# Designing a minibinder for an ArsR-type protein

The target is an HTH arsR-type domain-containing protein from Weissella.

Target sequence: MGDKMAQEQALLQAVAGFYKVLGNESRLAILHYMVMHPGPVYVSELVAQTGIAQPTVSKHLAILYQNHVVTRETSGNRVYYEIYDQHLKQTLEATFTHLEHMDISN

Starting binder sequence: MSLQEFFRRVFNGLKEDGASREAFKVAFEAGKHEHSFDLQAQGMSKEEADREAYEAAKKGYEAFLRDNS

Co-folded model of the target and the binder:
Amino acid sequence: MGDKMAQEQALLQAVAGFYKVLGNESRLAILHYMVMHPGPVYVSELVAQTGIAQPTVSKHLAILYQNHVVTRETSGNRVYYEIYDQHLKQTLEATFTHLEHMDISN
Amino acid sequence: MSLQEFFRRVFNGLKEDGASREAFKVAFEAGKHEHSFDLQAQGMSKEEADREAYEAAKKGYEAFLRDNS
Repeated sequence: MGDKMAQEQALLQAVAGFYKVLGNESRLAILHYMVMHPGPVYVSELVAQTGIAQPTVSKHLAILYQNHVVTRETSGNRVYYEIYDQHLKQTLEATFTHLEHMDISN
Repeated sequence: MSLQEFFRRVFNGLKEDGASREAFKVAFEAGKHEHSFDLQAQGMSKEEADREAYEAAKKGYEAFLRDNS
């Protein structure tokens, strides 16, 4: 297979890139809503609930999808999104819960 | 806002964020599908709705290119 060190280096690069994608307040607002509302989510729902303009929501979803943060599926004629898998959902939940209990206004 | 203007704003936003060409393709396809759905809900046939949504996405991308020439 490959050198274990080379495999670890590639993984660390991928994880660093993944966190850079998550380090955007608008994308985190979208992800926060999706974590708190399990099941399929439509663009119109995100627009209504986050207050972010539709082209901006659509842009962020494209970035999140391309980077494997969300999945995109079609049901009938509509496109909907979900968090990529349960491991990521649990990680996001833990992150939001951890910071929710802190005084972040300081 | 028009379908063309929607796509133009999406693509300009992607450029501003330094998004990959793959993210542009994802946004093109997702937006095309959503707008075709909306057009069909208004009574348009699937074939015509798909064509109209594609043309709007294409024109939006062309407008984006002009913005950044």

All structures and binding effects described here are computed predictions, not experimental measurements.

## 1. A27S

Q: What happens when A27S adds a hydroxyl to a small side chain in the binder's second helix?

A: Predicted affinity is far lower, so the starting design remains the incumbent, the best so far. Binder Ala27 only grazes target Ala62, and with serine the binder cannot be placed reliably. The site may have little room for anything larger than alanine, though so slight a contact does not establish the cause.

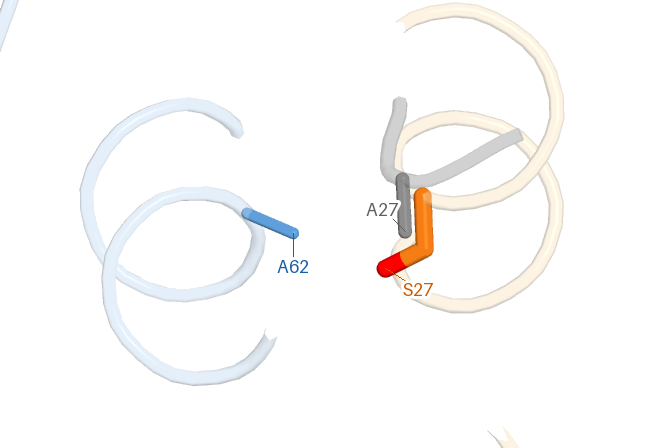
A27S beside target Ala62, with the old side chain in gray, the new one in orange and the target in blue. Here and below, any dashes link polar atoms that lie close in one sampled model; the text follows the consensus of the predictions, so the two can differ.

## 2. A23T

Q: How does A23T, a larger, branched side chain one turn earlier in that helix, fare?

A: It is predicted to boost binding greatly, and this candidate becomes the incumbent. Binder Ala23 hardly reaches target Ala62 and Gln66, whereas Thr23 rests against both and against Ile63. The extra bulk probably fills a gap beside the target helix, outweighing the contact lost between binder Glu22 and target Gln66.

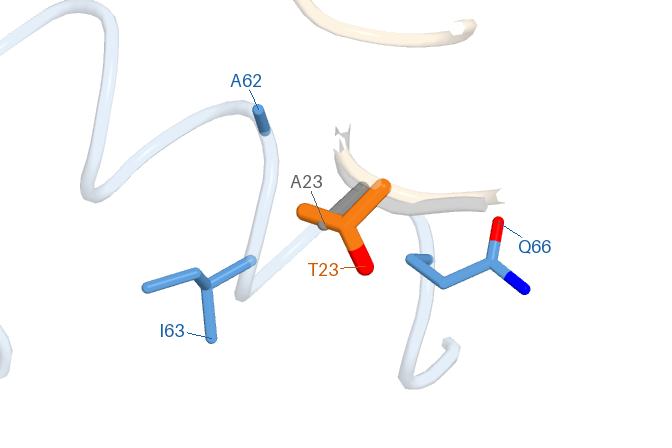
A23T with target Ala62, Ile63 and Gln66.

## 3. D17E+A27V

Q: What comes of D17E+A27V, which lengthens an acid in the first helix and enlarges an alanine in the second?

A: The candidate is predicted to bind far worse and is dropped. In the incumbent, Asp17 forms a salt bridge with target Lys59 and touches Ile63, while binder Ala27 skims target Ala62. The candidate has no dependable binding arrangement. Valine may crowd position 27, but this pair alone cannot separate the two effects.

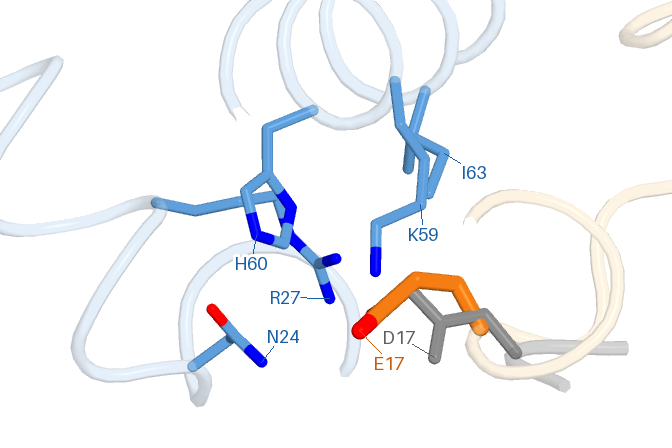
D17E laid onto the incumbent's pose, near target Arg27, Lys59 and Ile63.

## 4. G13M+K46D

Q: G13M+K46D adds a long side chain to the first helix and reverses a charge in the third. What is the effect?

A: The pair is expected to hurt badly and is not kept. Binder Gly13 and Lys46 lie at the fringes of target Lys59 and Asn77, respectively, and neither new residue holds a consistent contact. The binder shifts, and its Arg9 leaves target Pro55. Either replacement could be responsible.

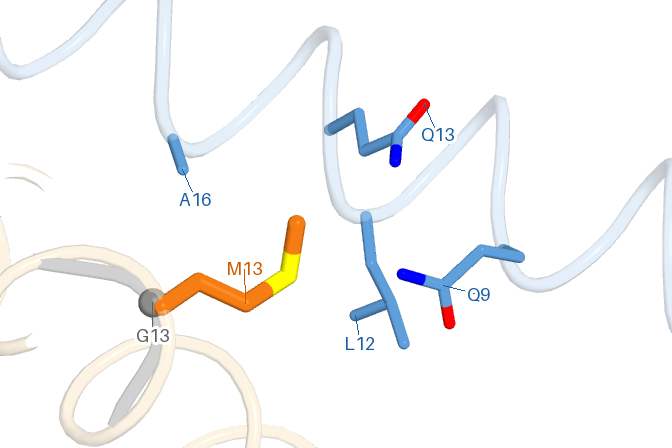
G13M with the old binder laid onto the new pose, showing target Gln9, Leu12, Gln13 and Ala16.

## 5. L14D

Q: How does L14D, trading a hydrophobic side chain for an acid in the first helix, affect binding?

A: Predicted affinity is much lower, so leucine stays. Binder Leu14 lies against target Lys59 and Ile63, and no trustworthy complex emerges with aspartate. An acid near lysine can look attractive, but lysine also has a long hydrocarbon stem. Together with Ile63, it likely offers a greasy surface where burying a charge is costly.

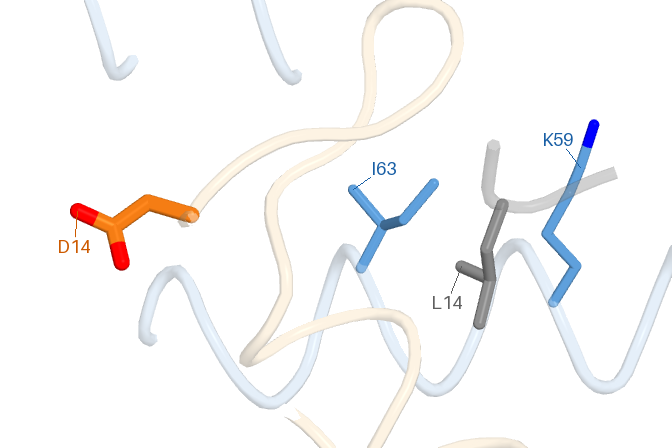
L14D overlaid on the incumbent's pose, with target Lys59 and Ile63.

## 6. D17S+H35E

Q: What if D17S+H35E removes an acid from the first helix and adds one to the second?

A: This is predicted to diminish binding sharply, and the incumbent stands. Serine cannot reproduce the salt bridge from binder Asp17 to target Lys59, while binder His35 has only a glancing contact with target Gln54 to lose. The missing charge pair is a plausible cause, but the replacements come together and the candidate's placement is uncertain.

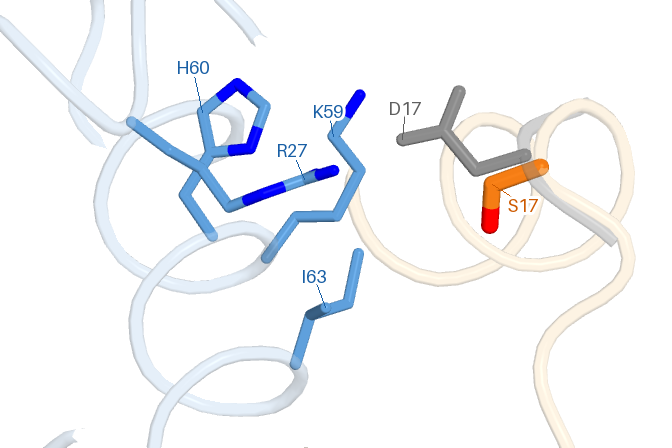
D17S laid onto the incumbent's pose, near target Arg27, Lys59, His60 and Ile63.

## 7. E22H+T23S

Q: Does E22H+T23S, at neighboring positions in the second helix, help or hurt?

A: It is expected to hurt a great deal and is set aside. Binder His22 gains a firmer contact with target Gln66, and binder Ala19 meets target Ile63. However, binder Ser23 only brushes target Ala62, Ile63 and Gln66, where threonine sits snugly. Together with the A23T result, this suggests that threonine's methyl group matters, although His22 may share the blame.

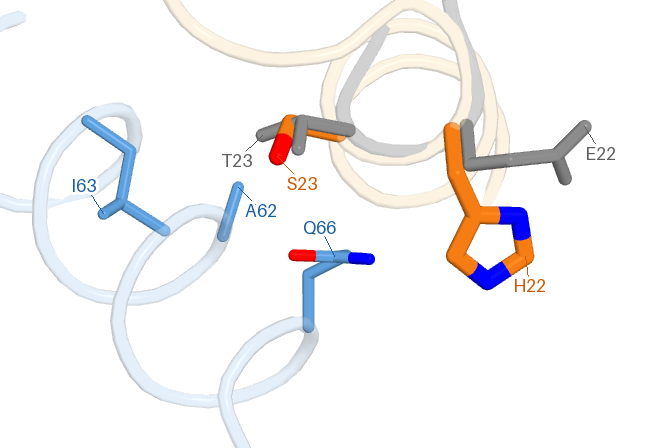
E22H+T23S with target Ala62, Ile63 and Gln66.

## 8. F37H

Q: What does F37H, a smaller and more polar ring in the second helix, do?

A: Predicted affinity is essentially unchanged, and the incumbent keeps Phe37. Both rings lean against target Asn77 and Arg78, which suggests that this polar patch does not need a strongly hydrophobic partner.

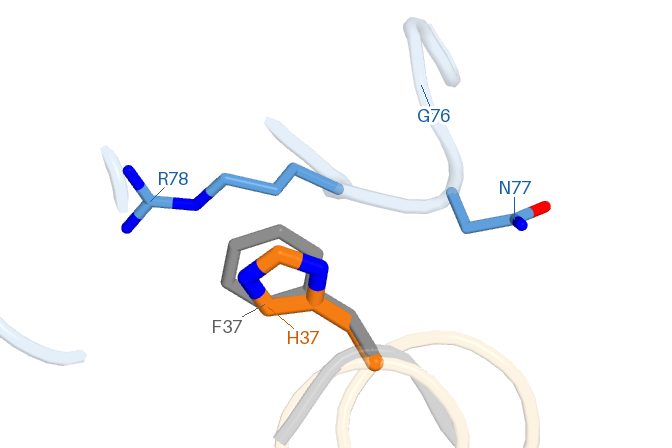
F37H beside target Gly76, Asn77 and Arg78.

## 9. H33Y+E34F

Q: How does the binder respond to H33Y+E34F, two large aromatics side by side in its second helix?

A: It is predicted to bind much worse, and neither replacement is kept. Binder His33 lightly touches target Asn77 and Val79, and binder Glu34 sits against target Val43. The rings may be too bulky here, but without a reliable model of the new complex that remains a guess.

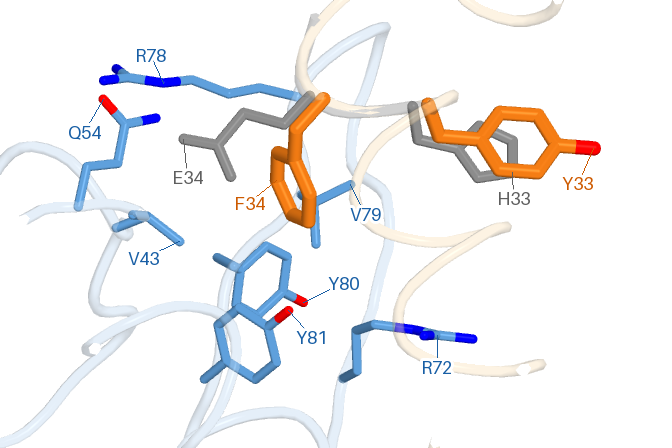
H33Y+E34F overlaid on the incumbent's pose, with target residues including Val43, Arg78 and Val79.

## 10. E34V

Q: What about E34V alone, a compact hydrophobic side chain in the second helix?

A: Predicted affinity is far lower, so binder Glu34 stays. Its contact with target Val43 might seem to invite valine, yet the candidate finds no convincing placement. The contacts do not explain this. Glutamate's flexibility or charge may matter, since both valine and phenylalanine give those up.

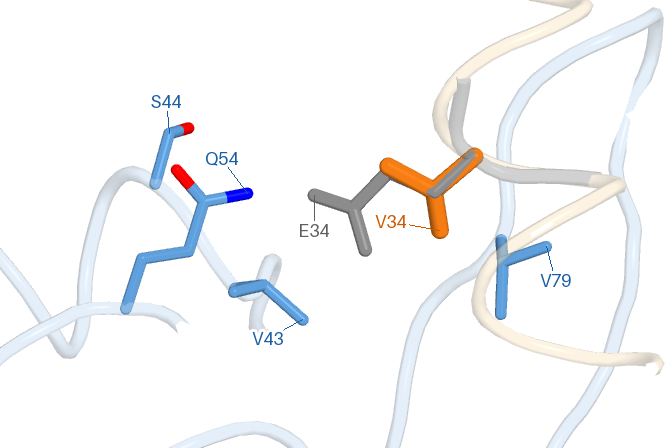
E34V laid onto the incumbent's pose, with target Val43, Ser44, Gln54 and Val79.

## 11. D17E

Q: What does D17E, in the first helix, do on its own?

A: It is expected to help, and the candidate becomes the incumbent. Binder Glu17 keeps aspartate's salt bridge to target Lys59 and its contact with Ile63, and adds a salt bridge to target Arg27. The extra methylene apparently lets the acid reach both positive charges. In hindsight, A27V is the likely problem in candidate 3.

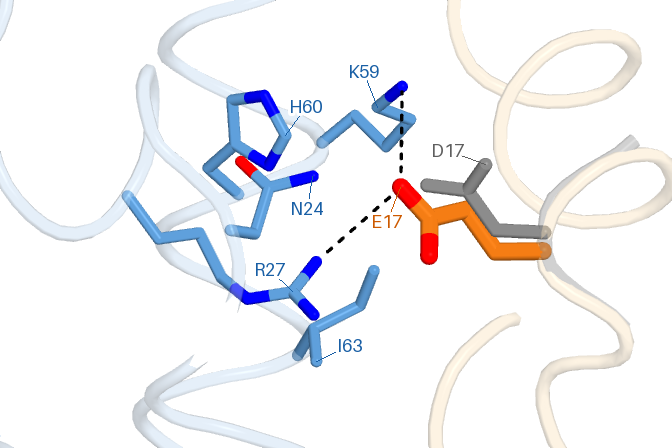
D17E with target Asn24, Arg27, Lys59, His60 and Ile63.

## 12. A30D+H33I

Q: A30D+H33I puts an acid and a branched hydrophobic residue on one face of the second helix. How does it compare?

A: The candidate is predicted to bind better, and both replacements are carried forward. Binder Ala30 simply touches target Arg72, whereas Asp30 adds a salt bridge to it, a hydrogen bond to target Tyr81 and contact with Val79. Binder Ile33 keeps histidine's contact with target Val79 and extends to Arg78, while binder Val26 gains target Gln66. Both replacements seem to suit the target's strands, and neither can take sole credit.

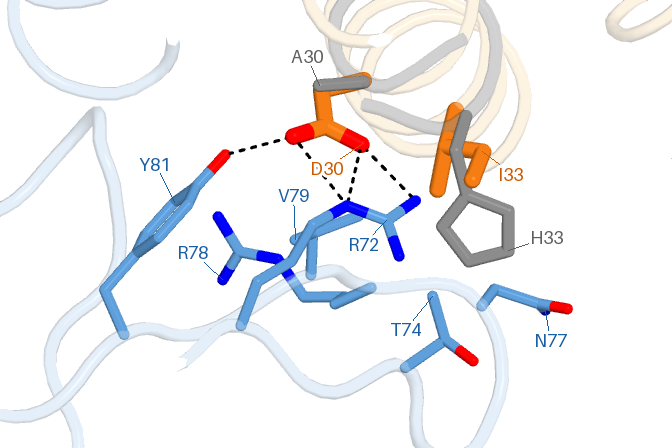
A30D+H33I with target residues including Arg72, Arg78, Val79 and Tyr81.

## 13. M1I+D30I

Q: What follows when M1I+D30I places isoleucine at the binder's N-terminus and in its second helix?

A: Predicted affinity is lower, and the incumbent holds. Binder position 1 touches target Pro55 either way. Binder Ile30 rests against target Tyr65 and Arg72 but gives up the salt bridge, the Tyr81 hydrogen bond and the Val79 contact. Binder Glu34 picks up target Val79, while binder Val26 and Ile33 lose target Gln66 and Arg78, respectively. The lost polar bonds are the likeliest cause, though D30I is not tested alone.

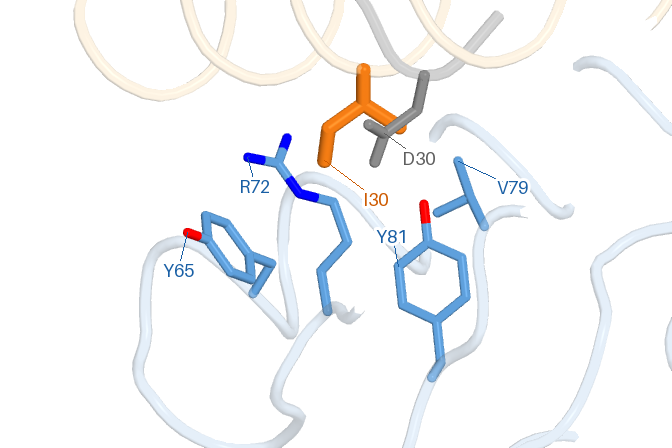
D30I with target Tyr65, Arg72, Val79 and Tyr81.

## 14. F6Y

Q: How does F6Y, adding a hydroxyl to a ring in the first helix, turn out?

A: It is predicted to diminish binding and is not adopted. Binder Phe6 nestles against target Gln54, Pro55 and Ser58. Tyrosine keeps the first two contacts and hydrogen bonds to Ser58 instead. That bond may not repay the lost close fit and the cost of stripping water from the hydroxyl.

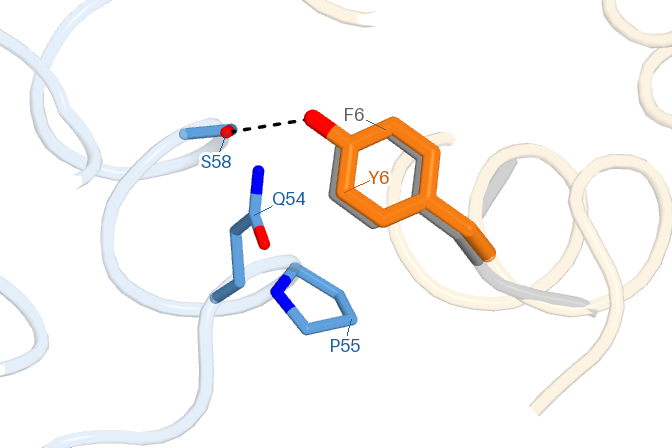
F6Y beside target Gln54, Pro55 and Ser58.

## 15. E17R

Q: What is the result of E17R, a charge reversal in the first helix?

A: It is expected to hurt severely, so binder Glu17 remains. Glutamate pairs with target Arg27 and Lys59, whereas arginine would probably repel both. No credible bound arrangement is found for this candidate.

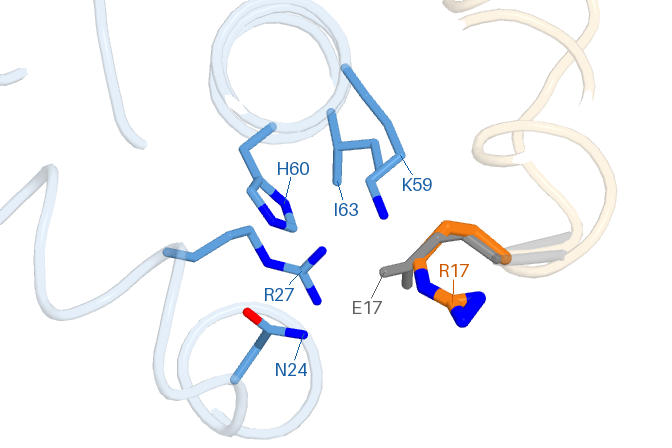
E17R overlaid on the incumbent's pose, near target Arg27, Lys59 and Ile63.

## 16. F6I

Q: How does F6I, swapping the first-helix ring for a branched aliphatic side chain, perform?

A: The candidate is predicted to bind worse, and binder Phe6 is retained. Isoleucine scarcely reaches target Gln54 and Pro55 and loses Ser58. Taken with the tyrosine result, this suggests that the site favors phenylalanine's particular size and nonpolar ring.

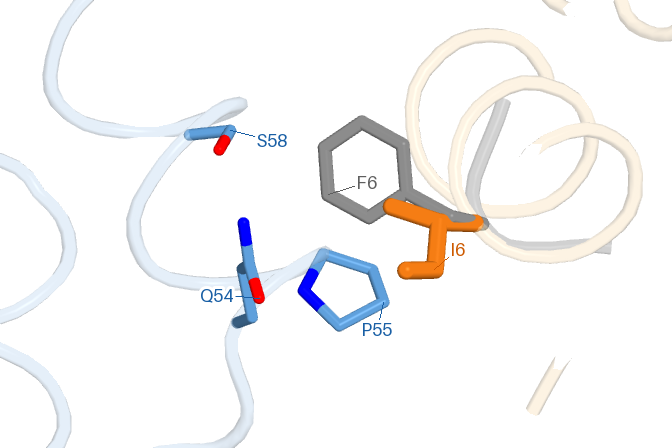
F6I beside target Gln54, Pro55 and Ser58.

## What the predictions favor

The best design carries D17E+A23T+A30D+H33I, and its predicted affinity is far higher than the starting design's.

Final binder sequence: MSLQEFFRRVFNGLKEEGASRETFKVAFEDGKIEHSFDLQAQGMSKEEADREAYEAAKKGYEAFLRDNS

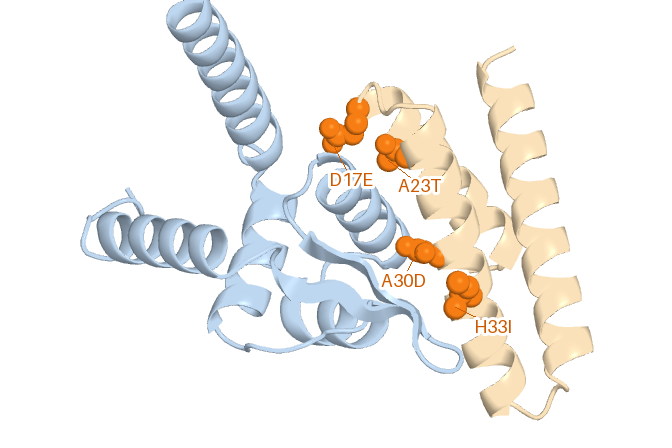
The whole final complex, with the target pale blue, the binder pale orange and the side chains that differ from the start as orange spheres.

Along the target's helical surface from Gln54 to Gln66, the predictions favor closely fitting side chains. These are phenylalanine at binder position 6 beside target Pro55, leucine at 14 against target Lys59 and Ile63, and threonine at 23 against target Ala62, Ile63 and Gln66. Binder Met1, Arg9, Val10 and Val26 complete this face.

They also favor acids facing the target's positive charges: binder Glu17 reaches target Arg27 and Lys59, and binder Asp30 engages target Arg72 and Tyr81. Asp30 is favored together with binder Ile33, which covers target Arg78 and Val79. Binder position 37 accepts either phenylalanine or histidine.

The predictions argue against a positive charge at binder position 17, an acid at 14, tyrosine or isoleucine at 6, and valine at 34. Enlarging binder Ala27 or trimming Thr23 also looks unfavorable, although part of that evidence comes from paired replacements.